The target is a response regulator from an Actinomycetes bacterium, possibly a single domain of it: MTIRVADIGRDPRGSASTSASRQQMLKNGVVTQTALRVILVDDHSGFRAAVQSLLALDEQFAVIASTDSAESALEIISRAVHDHEAPPDLVVMDVNMAGMNGMVGAARMVAEHPGVKVVLCSTSPLSQLPPLPRHDDITFVSKDSIDPDALREWASRQRA

The starting design is an 86-residue minibinder: KKKDKDKNDKKIEKIYEKMIDFLESMEGTKNEPKKKKIIQYLKNMDYNEVSFETLKIAFKALEYFFEKYGGDNGPEELKELKKILQ

Modelled complex:
Amino acid sequence: MTIRVADIGRDPRGSASTSASRQQMLKNGVVTQTALRVILVDDHSGFRAAVQSLLALDEQFAVIASTDSAESALEIISRAVHDHEAPPDLVVMDVNMAGMNGMVGAARMVAEHPGVKVVLCSTSPLSQLPPLPRHDDITFVSKDSIDPDALREWASRQRA
Amino acid sequence: KKKDKDKNDKKIEKIYEKMIDFLESMEGTKNEPKKKKIIQYLKNMDYNEVSFETLKIAFKALEYFFEKYGGDNGPEELKELKKILQ
């Protein structure tokens, strides 16, 4: 689900200035007005609810979809792009799922949708997993180490 | 196998209920809408699908909320929950 484009540009209290002048912000200084759009992917609904609770406390995140498979996440992203909507900024995705493995899903997402960043998550230590797909837009975090500030910093990182 | 799972599920459920009780017992919080939203997310979890790792993430949300919006009571209860979750 994307942001309501038609509603964003219209505000009864300030509609006369719907050219809603952006704050005189530096490119990196545009704070809080641009929430990171996140898709959560995990076949365990409890994990998705927990991460959604954590991210909901931070106005810099908007969880736009929560789904139980990499296939469903890919479909959501492809449909949004087909409808000329923005893809997500960040996908937080479990590695070990029934069906498409999260590493395969991550590789496909970054290849098919430039600009999408993927954080792979697992309860298994990274040393017990196959090597991550090699891509600047894919990283790994242990499920017990998910931290909104770290996610924000990494997801906001521009290509060097 | 069965007995270990049942004991673990009961432990997880108890910790989870304590987290919700803690949030509901907070008075005078600065952001009641966010508190209610967090409580709603936690109550919608399926205890049979909740792992210990999931509880650690839910506890992070609780700590973050307390630091940002909490009232005066709670630090001792948070410390006890943190010890259980390590």

The target site is mostly helical. A stretch from Gly46 to Leu57 offers small alanines among the larger hydrophobic side chains of Phe47, Val51, Leu54 and Leu57, followed by Asp58 in a loop. Thr123 and the more polar segment from Lys143 to Asp149 complete the site. All structures here are computer models, and every effect on binding is predicted from them rather than measured.

Each mutant is compared with the reference, the best design so far. Initially that is the starting design, which has no reliable placement on the target.

## Mutant 1

What happens with K60P and Y64L, both in the binder's third helix?

Result: The mutant ranks lower. Neither design docks convincingly, so contacts cannot explain this, although proline generally disrupts a helix.

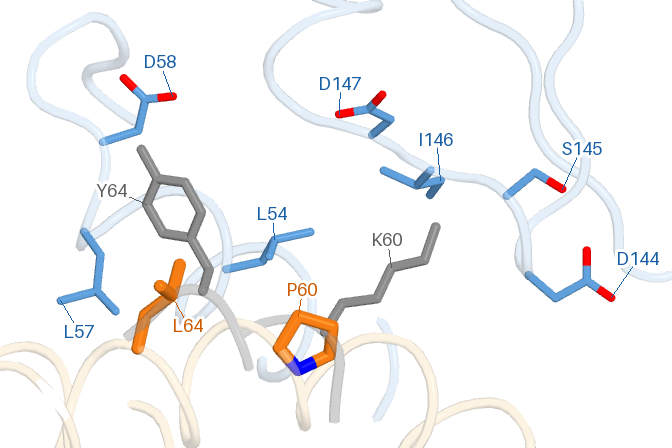
K60P and Y64L near target Leu54, Leu57, Asp58 and Ile146, with old side chains gray, new ones orange and target residues blue. Throughout, dashed lines are the polar contacts of just the one model drawn; the discussion ignores those that don't recur across predictions.

## Mutant 2

What about K34R in the binder's second helix, with M45L in a loop?

Result: The rank is about the same, and the reference stays. The mutations preserve positive charge and hydrophobicity, respectively, and placement remains uncertain.

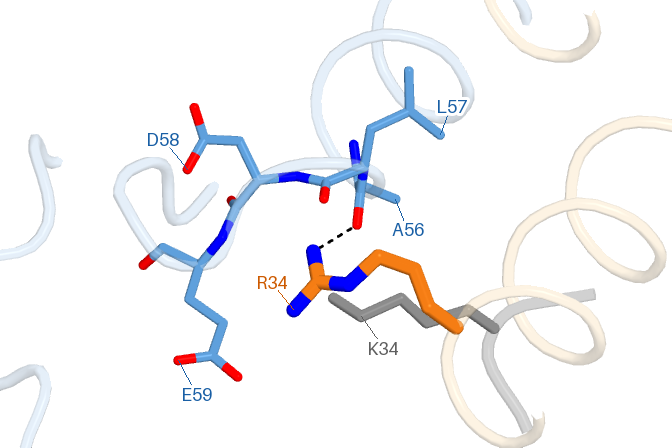
K34R near target Ala56, Leu57, Asp58 and Glu59.

## Mutant 3

How do K56L and Y64F in the third helix fare?

Result: They rank lower. The binder loses a charge and a hydroxyl group, but there is no dependable interface from which to read a cause.

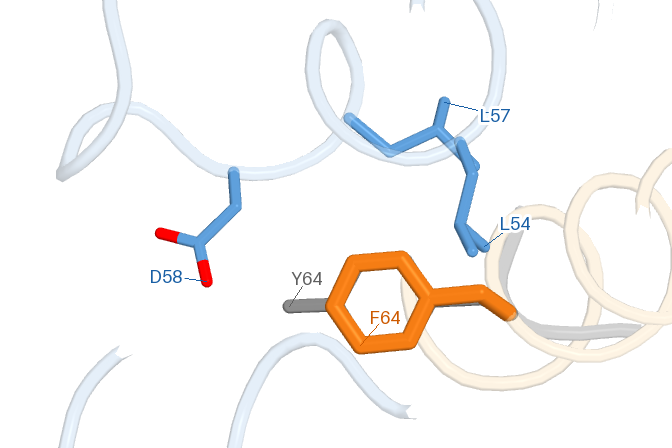
Y64F near target Leu54, Leu57 and Asp58.

## Mutant 4

What follows from Y41L in the second helix and I57M in the third?

Result: This mutant ranks far higher and becomes the reference. A defined interface appears, with binder Leu41 against target Ala49 and Ala50, and binder Met57 among target Phe47, Ala50, Val51 and Ile146. Flexible methionine may fit this hydrophobic patch better than branched isoleucine, though either mutation could drive the gain.

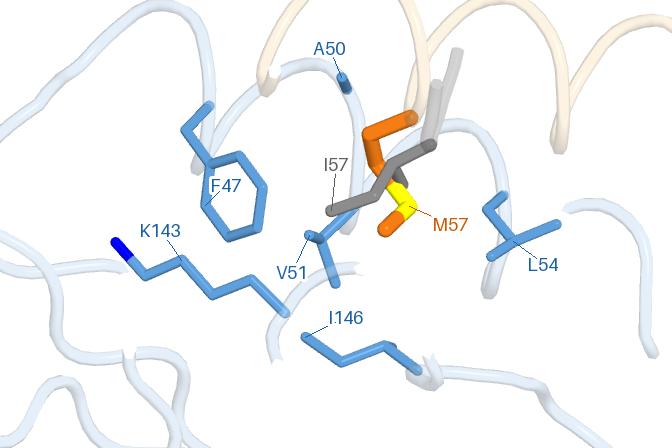
I57M near target Phe47, Ala50, Val51 and Ile146.

## Mutant 5

What does M57A do on its own?

Result: The design ranks far lower. The methionine's contacts with target Phe47, Ala50, Val51 and Ile146 give way to an uncertain placement, suggesting that alanine is too short to anchor the binder.

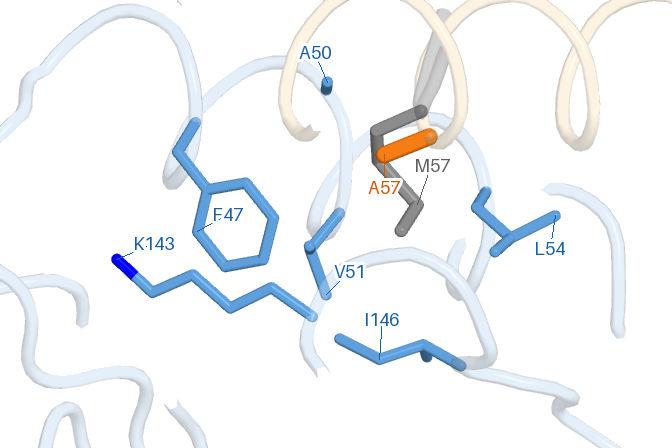
M57A near target Phe47, Ala50, Val51 and Ile146.

## Mutant 6

Does I38L in the second helix change anything?

Result: It ranks higher and is carried forward. Binder Ile38 rests against target Leu57, whereas Leu38 has no consistent partner on the target, so contacts do not explain the gain. Leucine's greater preference for helices may contribute.

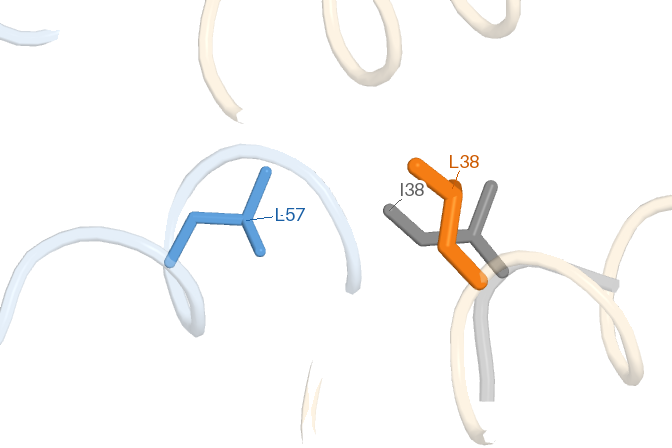
I38L near target Leu57.

## Mutant 7

How does the third helix take two glutamines, E53Q and Y64Q?

Result: The pair ranks far lower. Binder Gln53 keeps the glutamate's contact with target Thr123, adds Phe47 and Lys143, and hydrogen-bonds to Asp144. However, binder Tyr64 lies against target Leu54, Leu57, Asp58 and Pro148 and hydrogen-bonds to Asp58, while Gln64 reaches only Leu54. Losing the tyrosine probably outweighs the new contacts.

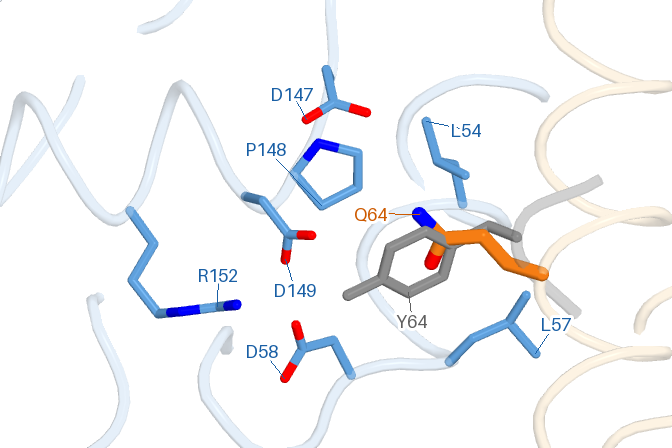
Y64Q near target Leu54, Leu57, Asp58 and Pro148.

## Mutant 8

What is the effect of M57L?

Result: It ranks far lower. Like the methionine, binder Leu57 meets target Phe47, Ala50, Val51 and Ile146, so the partners alone give no explanation. A branched side chain may fit less comfortably among them.

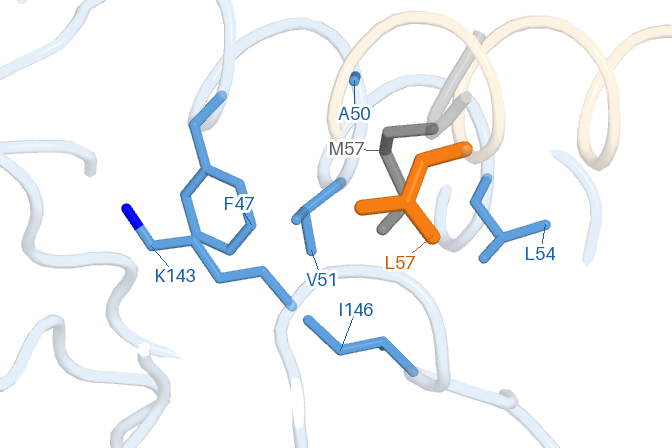
M57L near target Phe47, Ala50, Val51 and Ile146.

## Mutant 9

What comes of L41W in the second helix with K60L in the third?

Result: Together they rank far lower. Binder position 41 shifts from target Ala49 to Ala50 and Ser53. Binder Lys60 only brushes target Leu54 and Asp144 through Ile146, while Leu60 presses on Asp144, plausibly a poor match of hydrocarbon and charge. Elsewhere, binder Met57 gains target Leu54 and binder Tyr64 hydrogen-bonds to target Asp149, but binder Thr54 loses its packing against target Phe47.

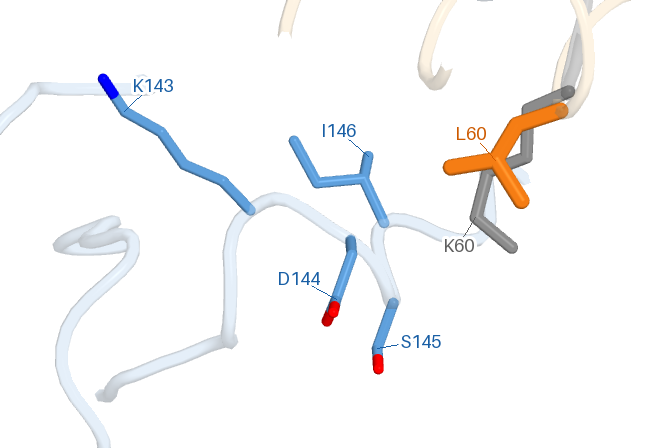
K60L near target Lys143, Asp144, Ser145 and Ile146.

## Mutant 10

Where do A58P and Y69F, both in the third helix, leave the design?

Result: It ranks far lower and no longer docks reliably. In the reference, binder Ala58 grazes target Ala50, and binder Tyr69 leans on target Leu57 and hydrogen-bonds to its backbone. Phenylalanine cannot make that bond, and proline may distort the helix; either could be responsible.

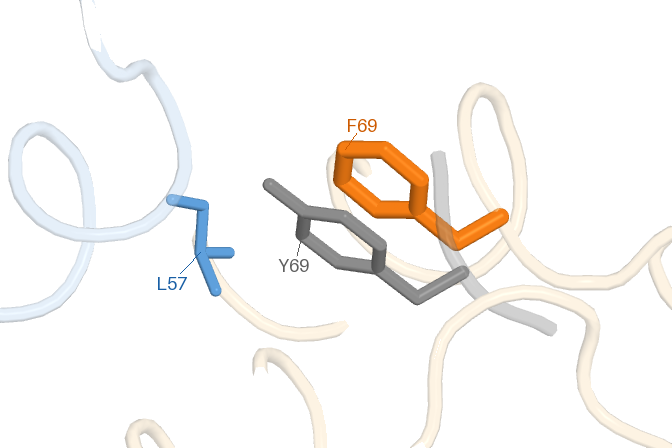
Y69F near target Leu57.

## Mutant 11

What if the third helix receives T54I and K68I?

Result: The mutant ranks far lower, with no settled placement. Binder Thr54 sits against target Gly46 and Phe47 and hydrogen-bonds to the Phe47 backbone, whereas binder Lys68 only skims target Leu57 and Asp58. Losing the threonine hydroxyl is a plausible cause, though it is not tested alone.

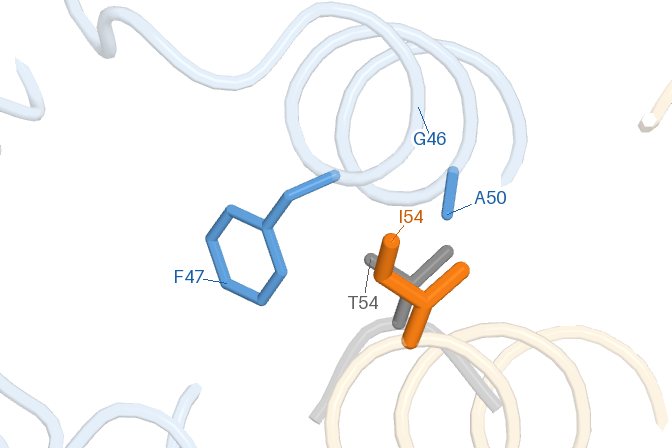
T54I, laid onto the earlier design's pose, near target Gly46, Phe47 and Ala50.

## Mutant 12

How does A61R in the third helix compare?

Result: It ranks far lower. Binder Ala61 nestles against target Leu54, and with arginine the binder's position becomes uncertain. A long, charged side chain probably finds too little room at this hydrophobic contact.

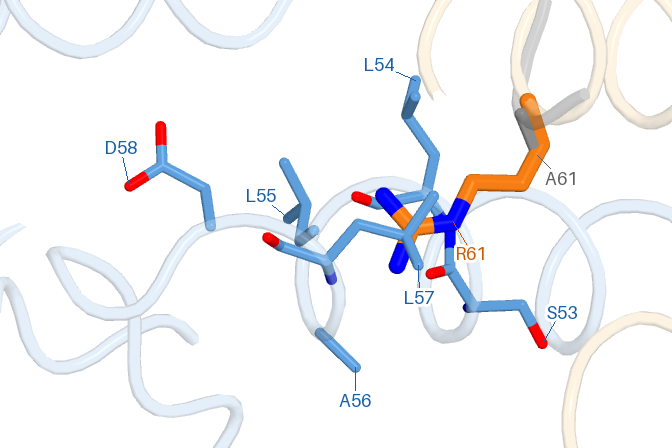
A61R, laid onto the earlier design's pose, near target Ser53, Leu54 and Leu57.

## Mutant 13

What do E53T and A58T do in the third helix?

Result: The design ranks higher and becomes the reference. Binder Glu53 contacts only target Thr123, while Thr53 also reaches Phe47 and Lys143. Binder Thr58, like the alanine, just grazes target Ala50. Binder Met45 and Lys60 also gain contacts with target Gly46 and Asp147, respectively. Removing a negative charge near target Asp144 may help, but the two mutations' effects cannot be separated.

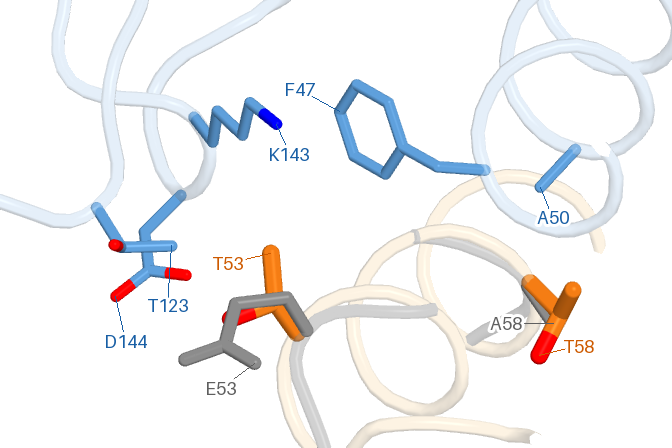
E53T and A58T near target Phe47, Ala50, Thr123 and Lys143.

## Mutant 14

How does the loop mutation M45L fare alone?

Result: It ranks lower. Binder Met45 lies against target Gly46, which Leu45 hardly reaches. Glycine has no side chain, so methionine's extra length may be needed to close the gap.

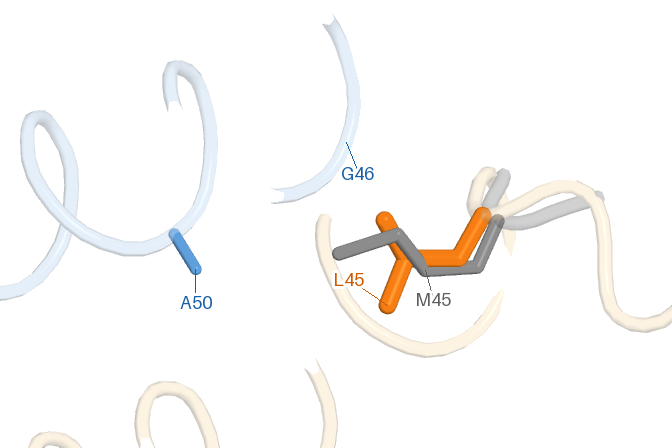
M45L near target Gly46 and Ala50.

## Mutant 15

Do K10A in the first helix and K37I in the second matter?

Result: The pair ranks lower. Neither position keeps contact with the target before or after, so the interface offers no direct explanation. Removing two positive charges might affect the binder's own fold or its electrostatics.

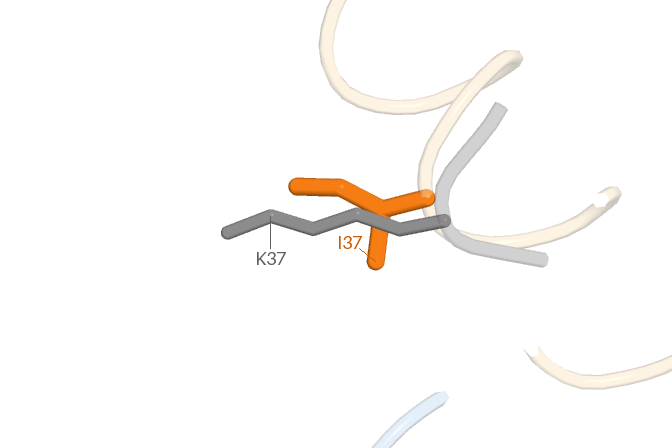
K37I, with no target residue close enough to be drawn.

## Mutant 16

What happens with two aromatic residues, L38Y and M57F?

Result: This mutant ranks far lower. Binder Leu38 only brushes target Ser53, while Tyr38 rests on Ser53 and Leu57. Binder Phe57 keeps the methionine's partners and adds target Leu54. Meanwhile, binder Met45 and Thr54 lose target Gly46, and binder Thr53 loses target Lys143. The bulky rings may lever that end of the interface apart.

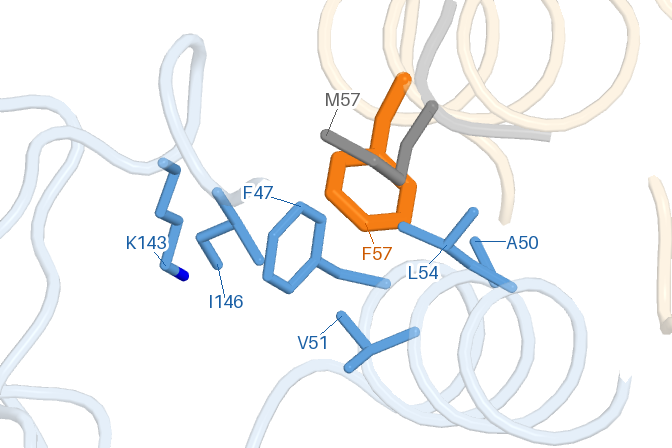
M57F, with the old binder laid onto the new pose, near target Phe47, Val51, Leu54 and Ile146.

## Mutant 17

What do L41I and Y64W bring?

Result: They rank far lower, leaving no trustworthy docking. In the reference, binder Leu41 contacts target Ala49 and Ser53, and binder Tyr64 covers target Leu54, Leu57 and Pro148 while hydrogen-bonding to Asp58. Tryptophan is larger and lacks the hydroxyl, and isoleucine branches closer to the backbone, so either could upset the fit.

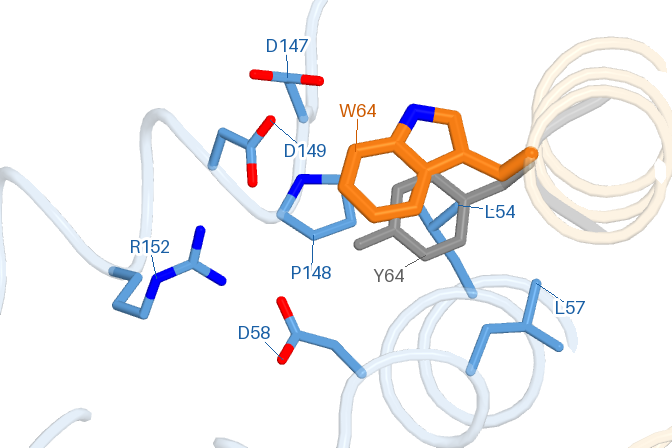
Y64W near target Leu54, Leu57, Asp58 and Pro148.

## Which design ranks highest?

Mutant 13 does, carrying I38L, Y41L, E53T, I57M and A58T. It ranks far higher than the start and has a confidently predicted interface.

Its sequence is: KKKDKDKNDKKIEKIYEKMIDFLESMEGTKNEPKKKKLIQLLKNMDYNEVSFTTLKMTFKALEYFFEKYGGDNGPEELKELKKILQ

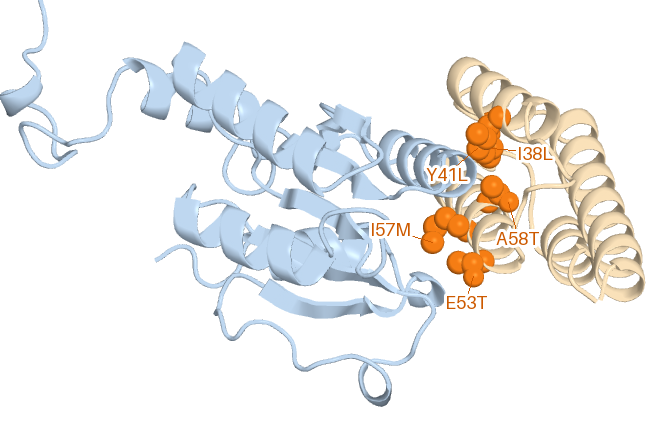
The final complex, with the target pale blue, the binder pale orange and side chains that differ from the start as orange spheres.

## What does this target want from a binder?

The predictions favor a helix laid along the target's hydrophobic stretch. Binder position 57 prefers flexible methionine against target Phe47, Ala50, Val51 and Ile146, and position 61 suits a small alanine against target Leu54. Binder Tyr64, Phe65 and Tyr69 gather around target Leu57, the tyrosines hydrogen-bonding to Asp58 and the Leu57 backbone. Compact, neutral Thr53 and Thr54 on the binder meet target Phe47. Support for these tyrosines and threonines comes only from contacts and paired mutations.

At the edges, the models favor binder Met45 reaching target Gly46, Leu41 beside target Ala49 and Ser53, and leucine over isoleucine at position 38. Binder Lys56 forms a salt bridge with target Asp144, while binder Lys34 and Lys60 hydrogen-bond to the backbones of target Ala56 and Ile146, respectively.

The predictions argue against alanine or leucine at 57 and arginine at 61 and, less directly, against proline in the third helix, replacing Tyr64, or crowding the interface with larger rings, even when those add contacts.